A phenylalanine on a strand of the hydrogenase assembly protein HupF lies within reach of all three binding loops (CDR1 to CDR3) of the nanobody examined here. All structures and outcomes come from computation, not from binding measurements.

Target sequence: MCLGIPGRIVEIVDDSFDIAKVEVSGVKRNVSITLVRAEGIAPGDWVLVHVGFAMSKINEQEAMETQKALKLMGDPYTDELAMFHKSQIE

Starting binder: EVQLVESGGGLVQPGRSLTLSCAASGFTSDNVQMGWYRQAPGKQRELVAAIVLDKTKYADSVKGRFTISRDNAKNSIYLQMNSLRPEDTALYYCARFDFDYGKEIIVWGQGTQVTVSS

Co-folded model of the target and the binder:
């Protein structure tokens, strides 16, 4: 199982710093996309997010399948989602 | 509050080497990205090299010539720059992205000038 949760790119917040706003379950947070920028990141794209970092780019089918698998796992999904929510920008 | 201090910039001849240092003070977390960015006059700031958690990333223009490293005991990162070229001339910034519980913080250093010229 991957260590990240699927999130959808909403906008590029700062092109110079590789920061994008990512939505997970209705919650939007800034995420570093430095690791995946060269793969072409645009609004509508999906990424796996771990602790504020986009770890890989995925397609929509992969995102849906990953969400299903994570929900079946329970605690690991709950923990990662909680950390994403805690990364709110002040 | 986290503060970053760069050092090691200077004037060097093409083909020579420099090592840049960036020391972080203040609280540090496990969930961090640190890296080097550079900006030449009239150009946009660009990534040079970064450590994102345990992964490294380099700009294509510096691969094989530059090496980023980290010394966790000193809260420092370094950029070893070999085979320097005139196009590497820029103001080099250290940056820290701190994605720790409840907030995201981006901190910049003041920058250190690297000039590669005969």
């Amino acid at each position: 199982m991957c260590l990240g949760i699927p999130g959808r790119i909403v906008e590029i917040v700062d092109d110079s710093f590789d920061i994008a706003k990512v939505e997970v379950s209705g919650v939007k947070r800034n995420v570093s996309i430095t690791l995946v920028r060269a793969e072409g990141i645009a609004p509508g794209d999906w990424v796996l997010v771990h602790v504020g970092f986009a770890m890989s780019k995925i397609n929509e089918q992969e995102a849906m399948e990953t969400q299903k698998a994570l929900k079946l796992m329970g605690d690991p999904y709950t923990d990662e989602l909680a950390m994403f929510h805690k990364s709110q920008i002040e | 509050e986290v503060q970053l201090v760069e050092s090691g910039g200077g004037l060097v001849q093409p083909g020579r080497s420099l090592t840049l240092s960036c020391a972080a003070s203040g609280f540090t977390s496990d969930n961090v990205q640190m890296g080097w960015y550079r900006q030449a006059p009239g150009k946009q700031r660009e990534l040079v090299a970064a450590i994102v958690l345990d992964k490294t990333k380099y700009a294509d223009s510096v691969k094989g010539r530059f090496t980023i490293s980290r010394d966790n005991a000193k809260n420092s990162i370094y950029l070893q720059m070999n085979s320097l070229r005139p196009e590497d001339t820029a103001l080099y910034y250290c940056a820290r992205f701190d994605f720790d519980y409840g907030k995201e913080i981006i901190v910049w250093g003041q920058g250190t000038q690297v000039t590669v010229s005969s």

Each round is compared with the baseline, the best design up to that point.

## Round 1: L53I

Binder L53, in CDR2, rests against target V51, F53 and M55. Predicted binding after L53I is about the same, and the baseline stands. Isoleucine keeps target F53 and M55 but loses V51, while binder R45 reaches target F17. The two similar hydrophobic side chains appear interchangeable here.

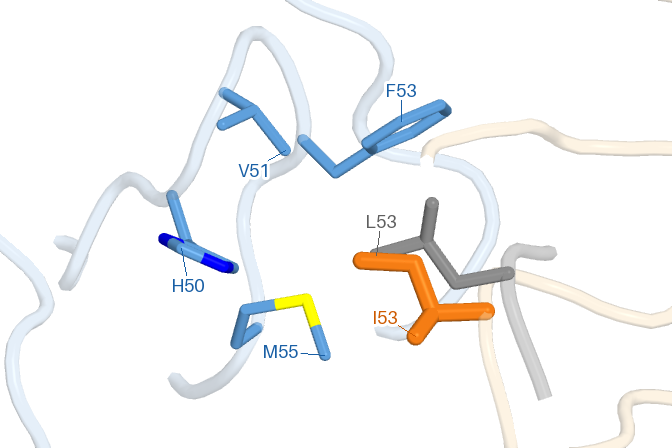
L53I beside target V51, F53 and M55, with the old side chain gray, the new one orange and target residues blue. Dashes in these pictures mark polar contacts in a single prediction; a bond that most other predictions lack is treated as absent in the text.

## Round 2: Q33E/L53Y/Y101D

Besides L53, these replacements alter Q33 (CDR1), which hydrogen-bonds to target S32 and T34, and Y101 (CDR3), which touches target M83. Introduced into the baseline, they produce a predicted loss in binding and are dropped. No reliable pose emerges. The added negative charges may suit their uncharged partners poorly, but no replacement is isolated.

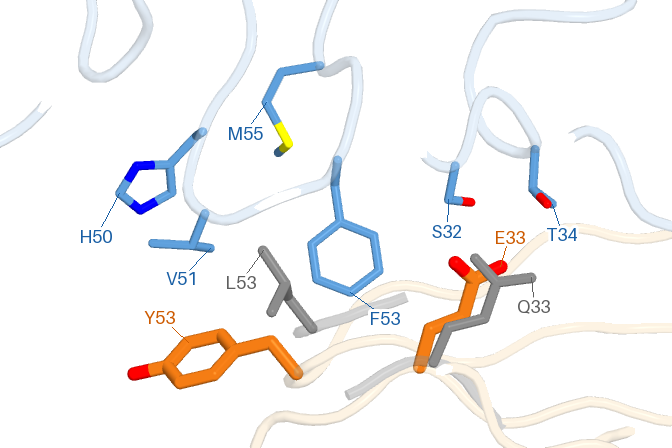
Q33E/L53Y laid onto the earlier pose, near target S32, T34, F53 and M55.

## Round 3: K103F

Binder K103, in CDR3, only grazes target S87. For the K103F variant, predicted affinity stays level, so lysine remains. Phenylalanine finds no lasting partner, suggesting a peripheral position.

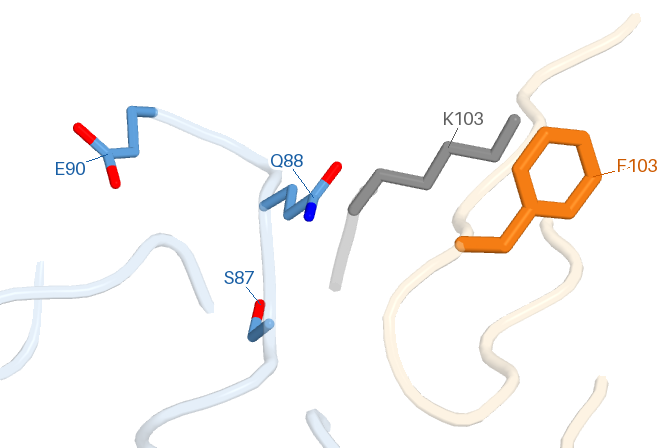
K103F near target S87, Q88 and E90.

## Round 4: V52L

Binder V52, in CDR2, sits against target T34, L35 and F53. Once V52L is made, the binder is expected to grip more loosely, and valine stays. The variant's placement is uncertain; leucine may be too long for the space.

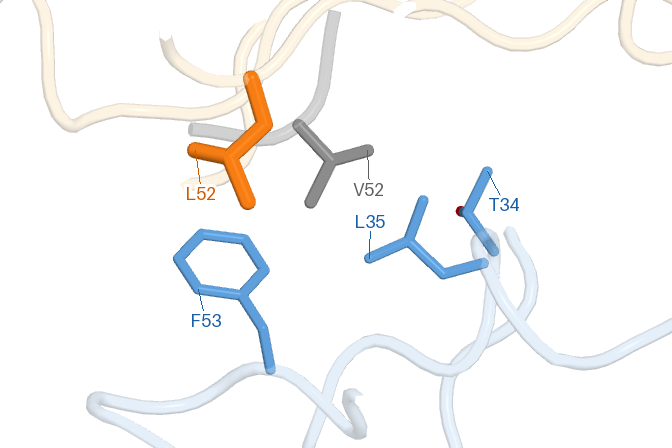
V52L laid onto the earlier pose, beside target T34, L35 and F53.

## Round 5: L53P

Proline replaces the CDR2 leucine that meets target V51, F53 and M55. For L53P, the model expects binding to fall, and the baseline stands. There is no dependable pose to inspect, but proline's constrained backbone could distort the loop in a way isoleucine does not.

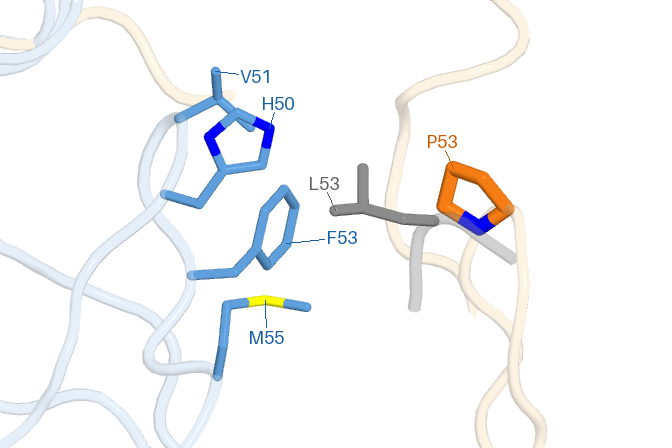
L53P laid onto the earlier pose, near target V51, F53 and M55.

## Round 6: F97L

Binder F97, in CDR3, contacts target F17, I19 and S32. If F97L is applied, predicted binding goes up, and this variant becomes the baseline. Leucine only brushes those residues and target F53. However, binder F99 now touches target N30, binder G102 forms a backbone hydrogen bond with that same residue, and binder E104 reaches target I19, while binder V52 loses target T34. The smaller side chain may let CDR3 settle closer.

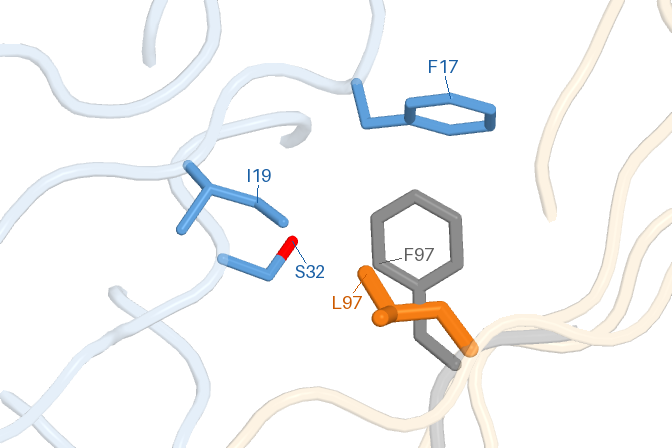
F97L beside target F17, I19 and S32.

## Round 7: K57Y

Binder K57, in CDR2, leans on target T34. Computed binding after K57Y is essentially unchanged, so it is not retained. Tyrosine touches target T34 and also R37, apparently to little net effect.

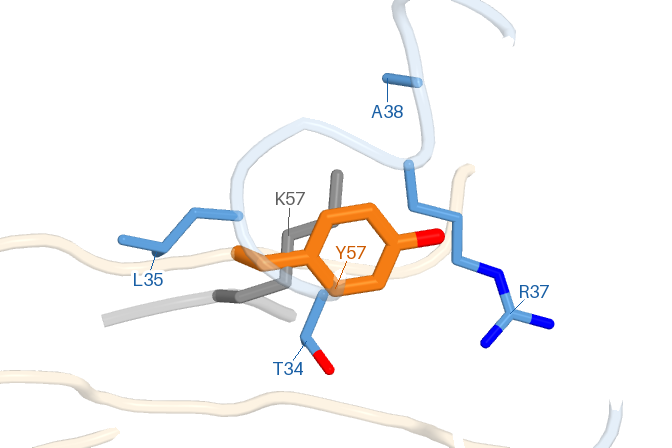
K57Y near target T34, L35, R37 and A38.

## Round 8: K55L/F99I/Y101A

Binder K55 (CDR2) lies along target L35 and M55, while F99 (CDR3) nestles among target N30, V31, S32, G52 and F53. Binder Y101 now touches target K86 and S87, pairing backbones with the former. Introduced together, the replacements produce a large predicted loss in binding and are discarded. The pose is unresolved. Removing the aromatic rings plausibly costs packing, though the effects cannot be separated.

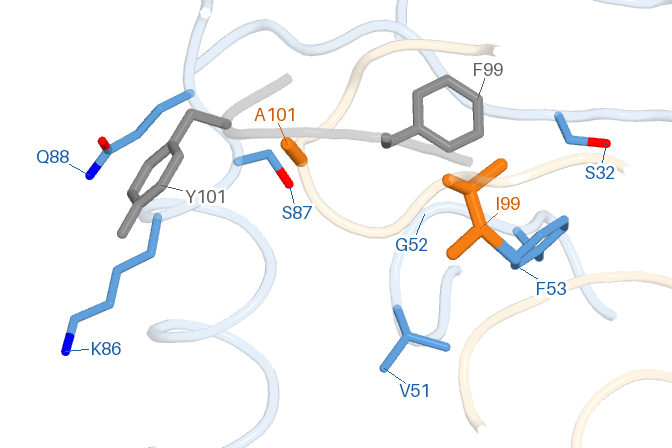
F99I/Y101A near target S32, G52, F53, K86 and S87.

## Round 9: G102P

Binder G102, in CDR3, shares a backbone hydrogen bond with target N30. For the G102P variant, modelled affinity stays level, and glycine remains. Proline loses that bond and skims target K86, S87 and Q88. Binder E104 leaves target I19, but binder V52 and L97 gain contact with target T34 and F17 respectively, which may compensate.

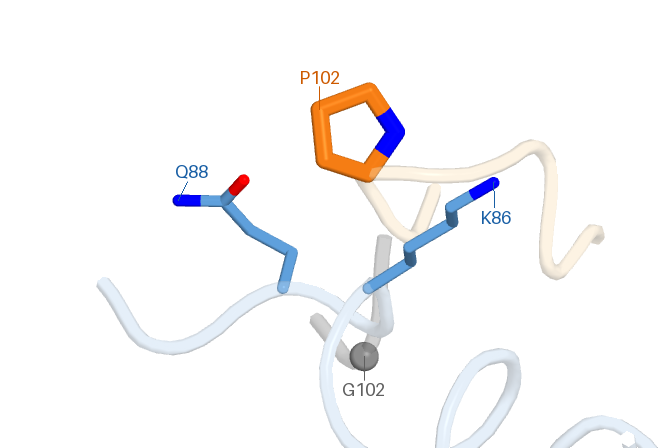
G102P near target K86 and Q88, with the old binder laid onto the new pose.

## Round 10: F99K

Lysine replaces the CDR3 ring lodged among target N30, V31, S32, G52 and F53. Once F99K is made, the binder is predicted to grip far more loosely, so phenylalanine stays. No trustworthy pose results. A flexible, charged chain probably cannot fill this uncharged recess as a flat ring does.

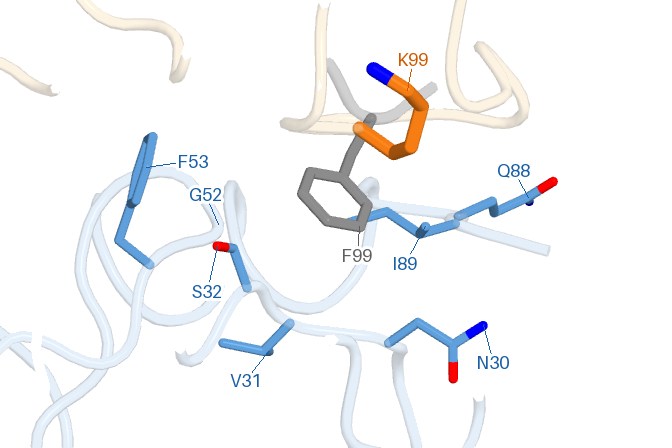
F99K beside target N30, V31, S32, G52 and F53.

## Round 11: L97E

Binder L97 lightly touches target F17, I19, S32 and F53. For L97E, the model expects binding to fall sharply, and leucine is kept. The complex cannot be placed reliably. These surroundings are largely hydrophobic, so a carboxylate would likely shed water without finding a compensating charge.

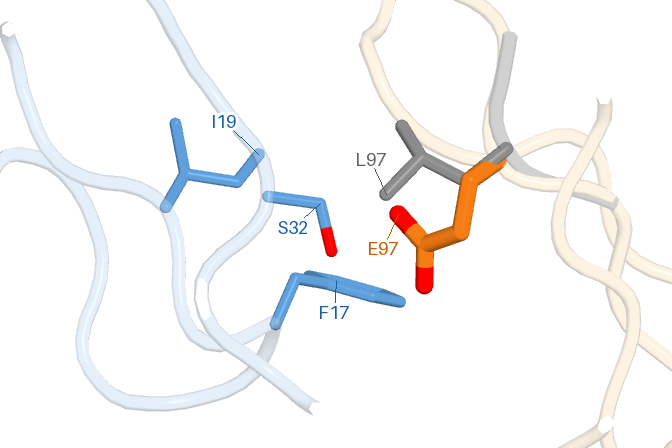
L97E laid onto the earlier pose, near target F17, I19 and S32.

## Round 12: T56S

Binder T56, in CDR2, has no persistent contact with the target. If T56S is applied, computed binding goes up, giving a new baseline. Serine has no steady partner either. Elsewhere, binder V32 meets target F53 and binder D100 hydrogen-bonds to target Q88, while binder N31 loses target V51. Local contacts do not explain the gain, which may be indirect.

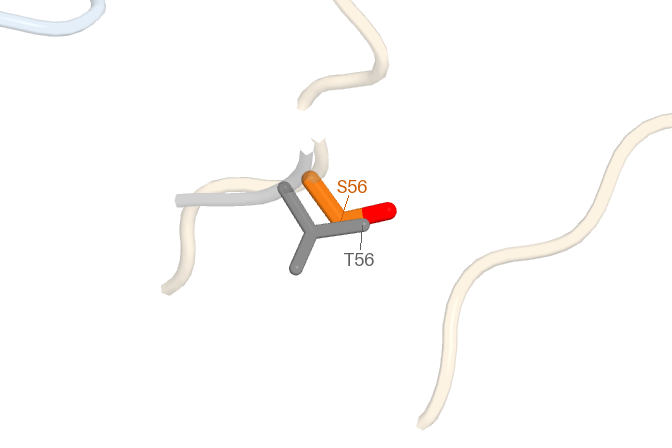
T56S, with no target residue close enough to be drawn.

## Round 13: F99Q/D100T/G102F

In CDR3, F99 fills its recess beside target F53, D100 hydrogen-bonds to target Q88, and the G102 backbone bonds to target N30 and S87. Predicted binding after F99Q/D100T/G102F is much weaker, and the baseline stands. The model settles on no clear pose. Losing the ring at 99 is a plausible cause, given round 10, but the other replacements may contribute.

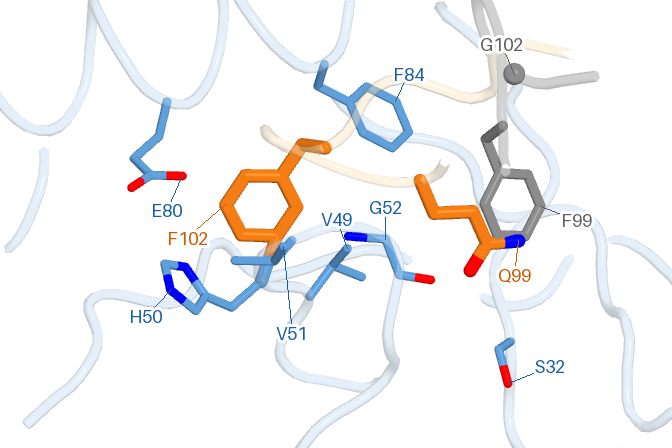
F99Q/G102F near target S32, H50, V51, G52 and F84.

## Round 14: K55R

Binder K55 runs alongside target L35 and M55. Introduced into the baseline, K55R produces a predicted loss in binding and is set aside. Arginine keeps both partners and adds a hydrogen bond to the target M55 backbone. Binder K57 and A95 gain target T34 and F17 respectively, while binder V32 loses target F53. These contacts do not readily explain the decline.

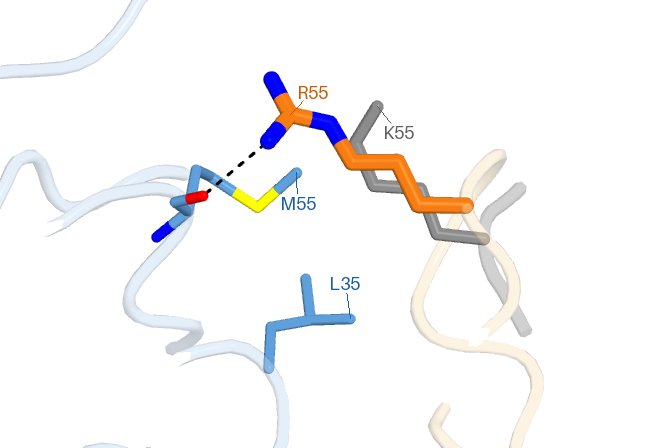
K55R beside target L35 and M55.

## Round 15: V32S/L53F/K55R

Binder V32 (CDR1) touches target F53 and I89, binder L53 now meets only target M55, and binder K55 contacts target L35 and M55. For the V32S/L53F/K55R variant, predicted affinity rises, and all three are carried forward. Binder S32 is only faintly in touch with its former partners, and R55 again bonds to the target M55 backbone. Binder F53 spreads across target H50, F53 and M55. This broader aromatic packing may explain the gain, since K55R alone is unfavorable, but neither other replacement is tested singly.

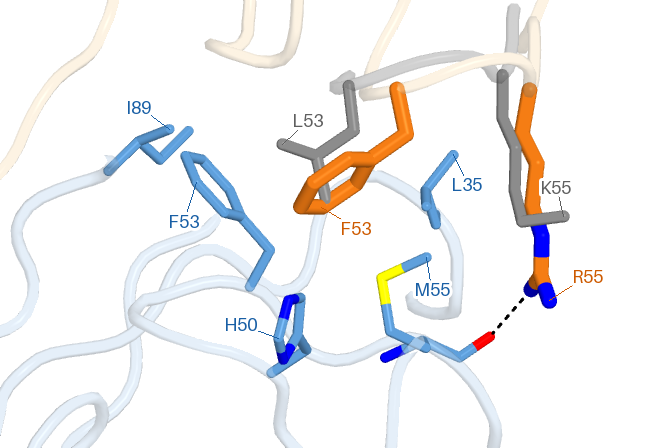
L53F/K55R near target L35, H50, F53 and M55.

## Round 16: V52L/F53L/D100L

Binder V52 contacts target L35 and F53, binder F53 covers target H50, F53 and M55, and binder D100 bonds to target Q88. Once all three become leucine, the binder is expected to grip far more loosely, and the baseline stands. The pose is uncertain. Crowding at 52, as suspected in round 4, may compound the loss of a ring and a hydrogen bond.

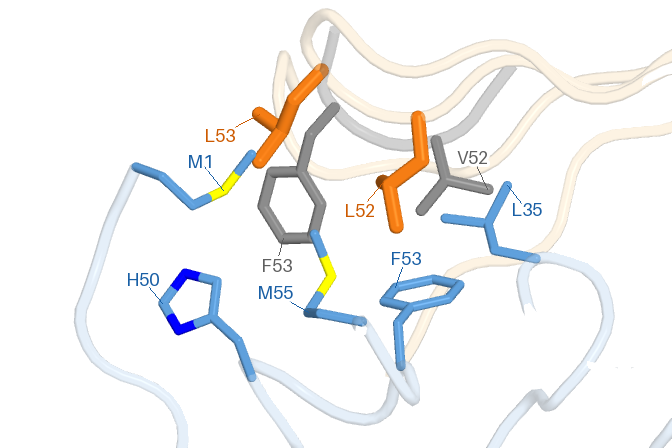
V52L/F53L near target L35, H50, F53 and M55.

## What the predictions favor

The best design is that of round 15, carrying V32S/L53F/K55R/T56S/F97L. Its predicted binding is far better than the start's, with moderate confidence in the interface.

Final binder: EVQLVESGGGLVQPGRSLTLSCAASGFTSDNSQMGWYRQAPGKQRELVAAIVFDRSKYADSVKGRFTISRDNAKNSIYLQMNSLRPEDTALYYCARLDFDYGKEIIVWGQGTQVTVSS

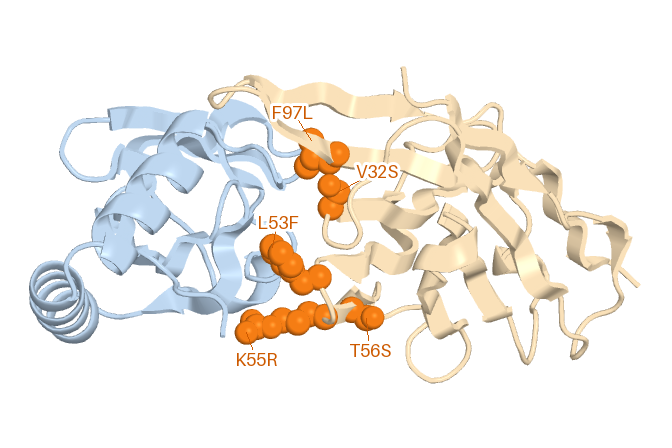
The final complex, with the target pale blue, the binder pale orange and side chains that differ from the start as orange spheres.

The predictions favor a hydrophobic core around target F53. On the binder, that means phenylalanine at 99, a compact valine at 52, and leucine rather than phenylalanine at 97. Position 53 accepts leucine or isoleucine, with phenylalanine appearing in the best combination alongside binder S32 and R55. Serine is preferred to threonine at 56, for unclear reasons.

Hydrogen bonds surround this core: binder Q33 to target S32 and T34, binder D100 to target Q88, and binder Y101, G102 and E104 collectively to target N30, K86 and S87. Binder I106 and W108 cover target F17. Most of these contacts are not tested individually, and the single replacements at binder 57, 102 and 103 make little difference.

The predictions disfavor glutamate at binder 97, lysine at 99 and probably any loss of its ring, leucine at 52, proline at 53, and arginine at 55 on its own.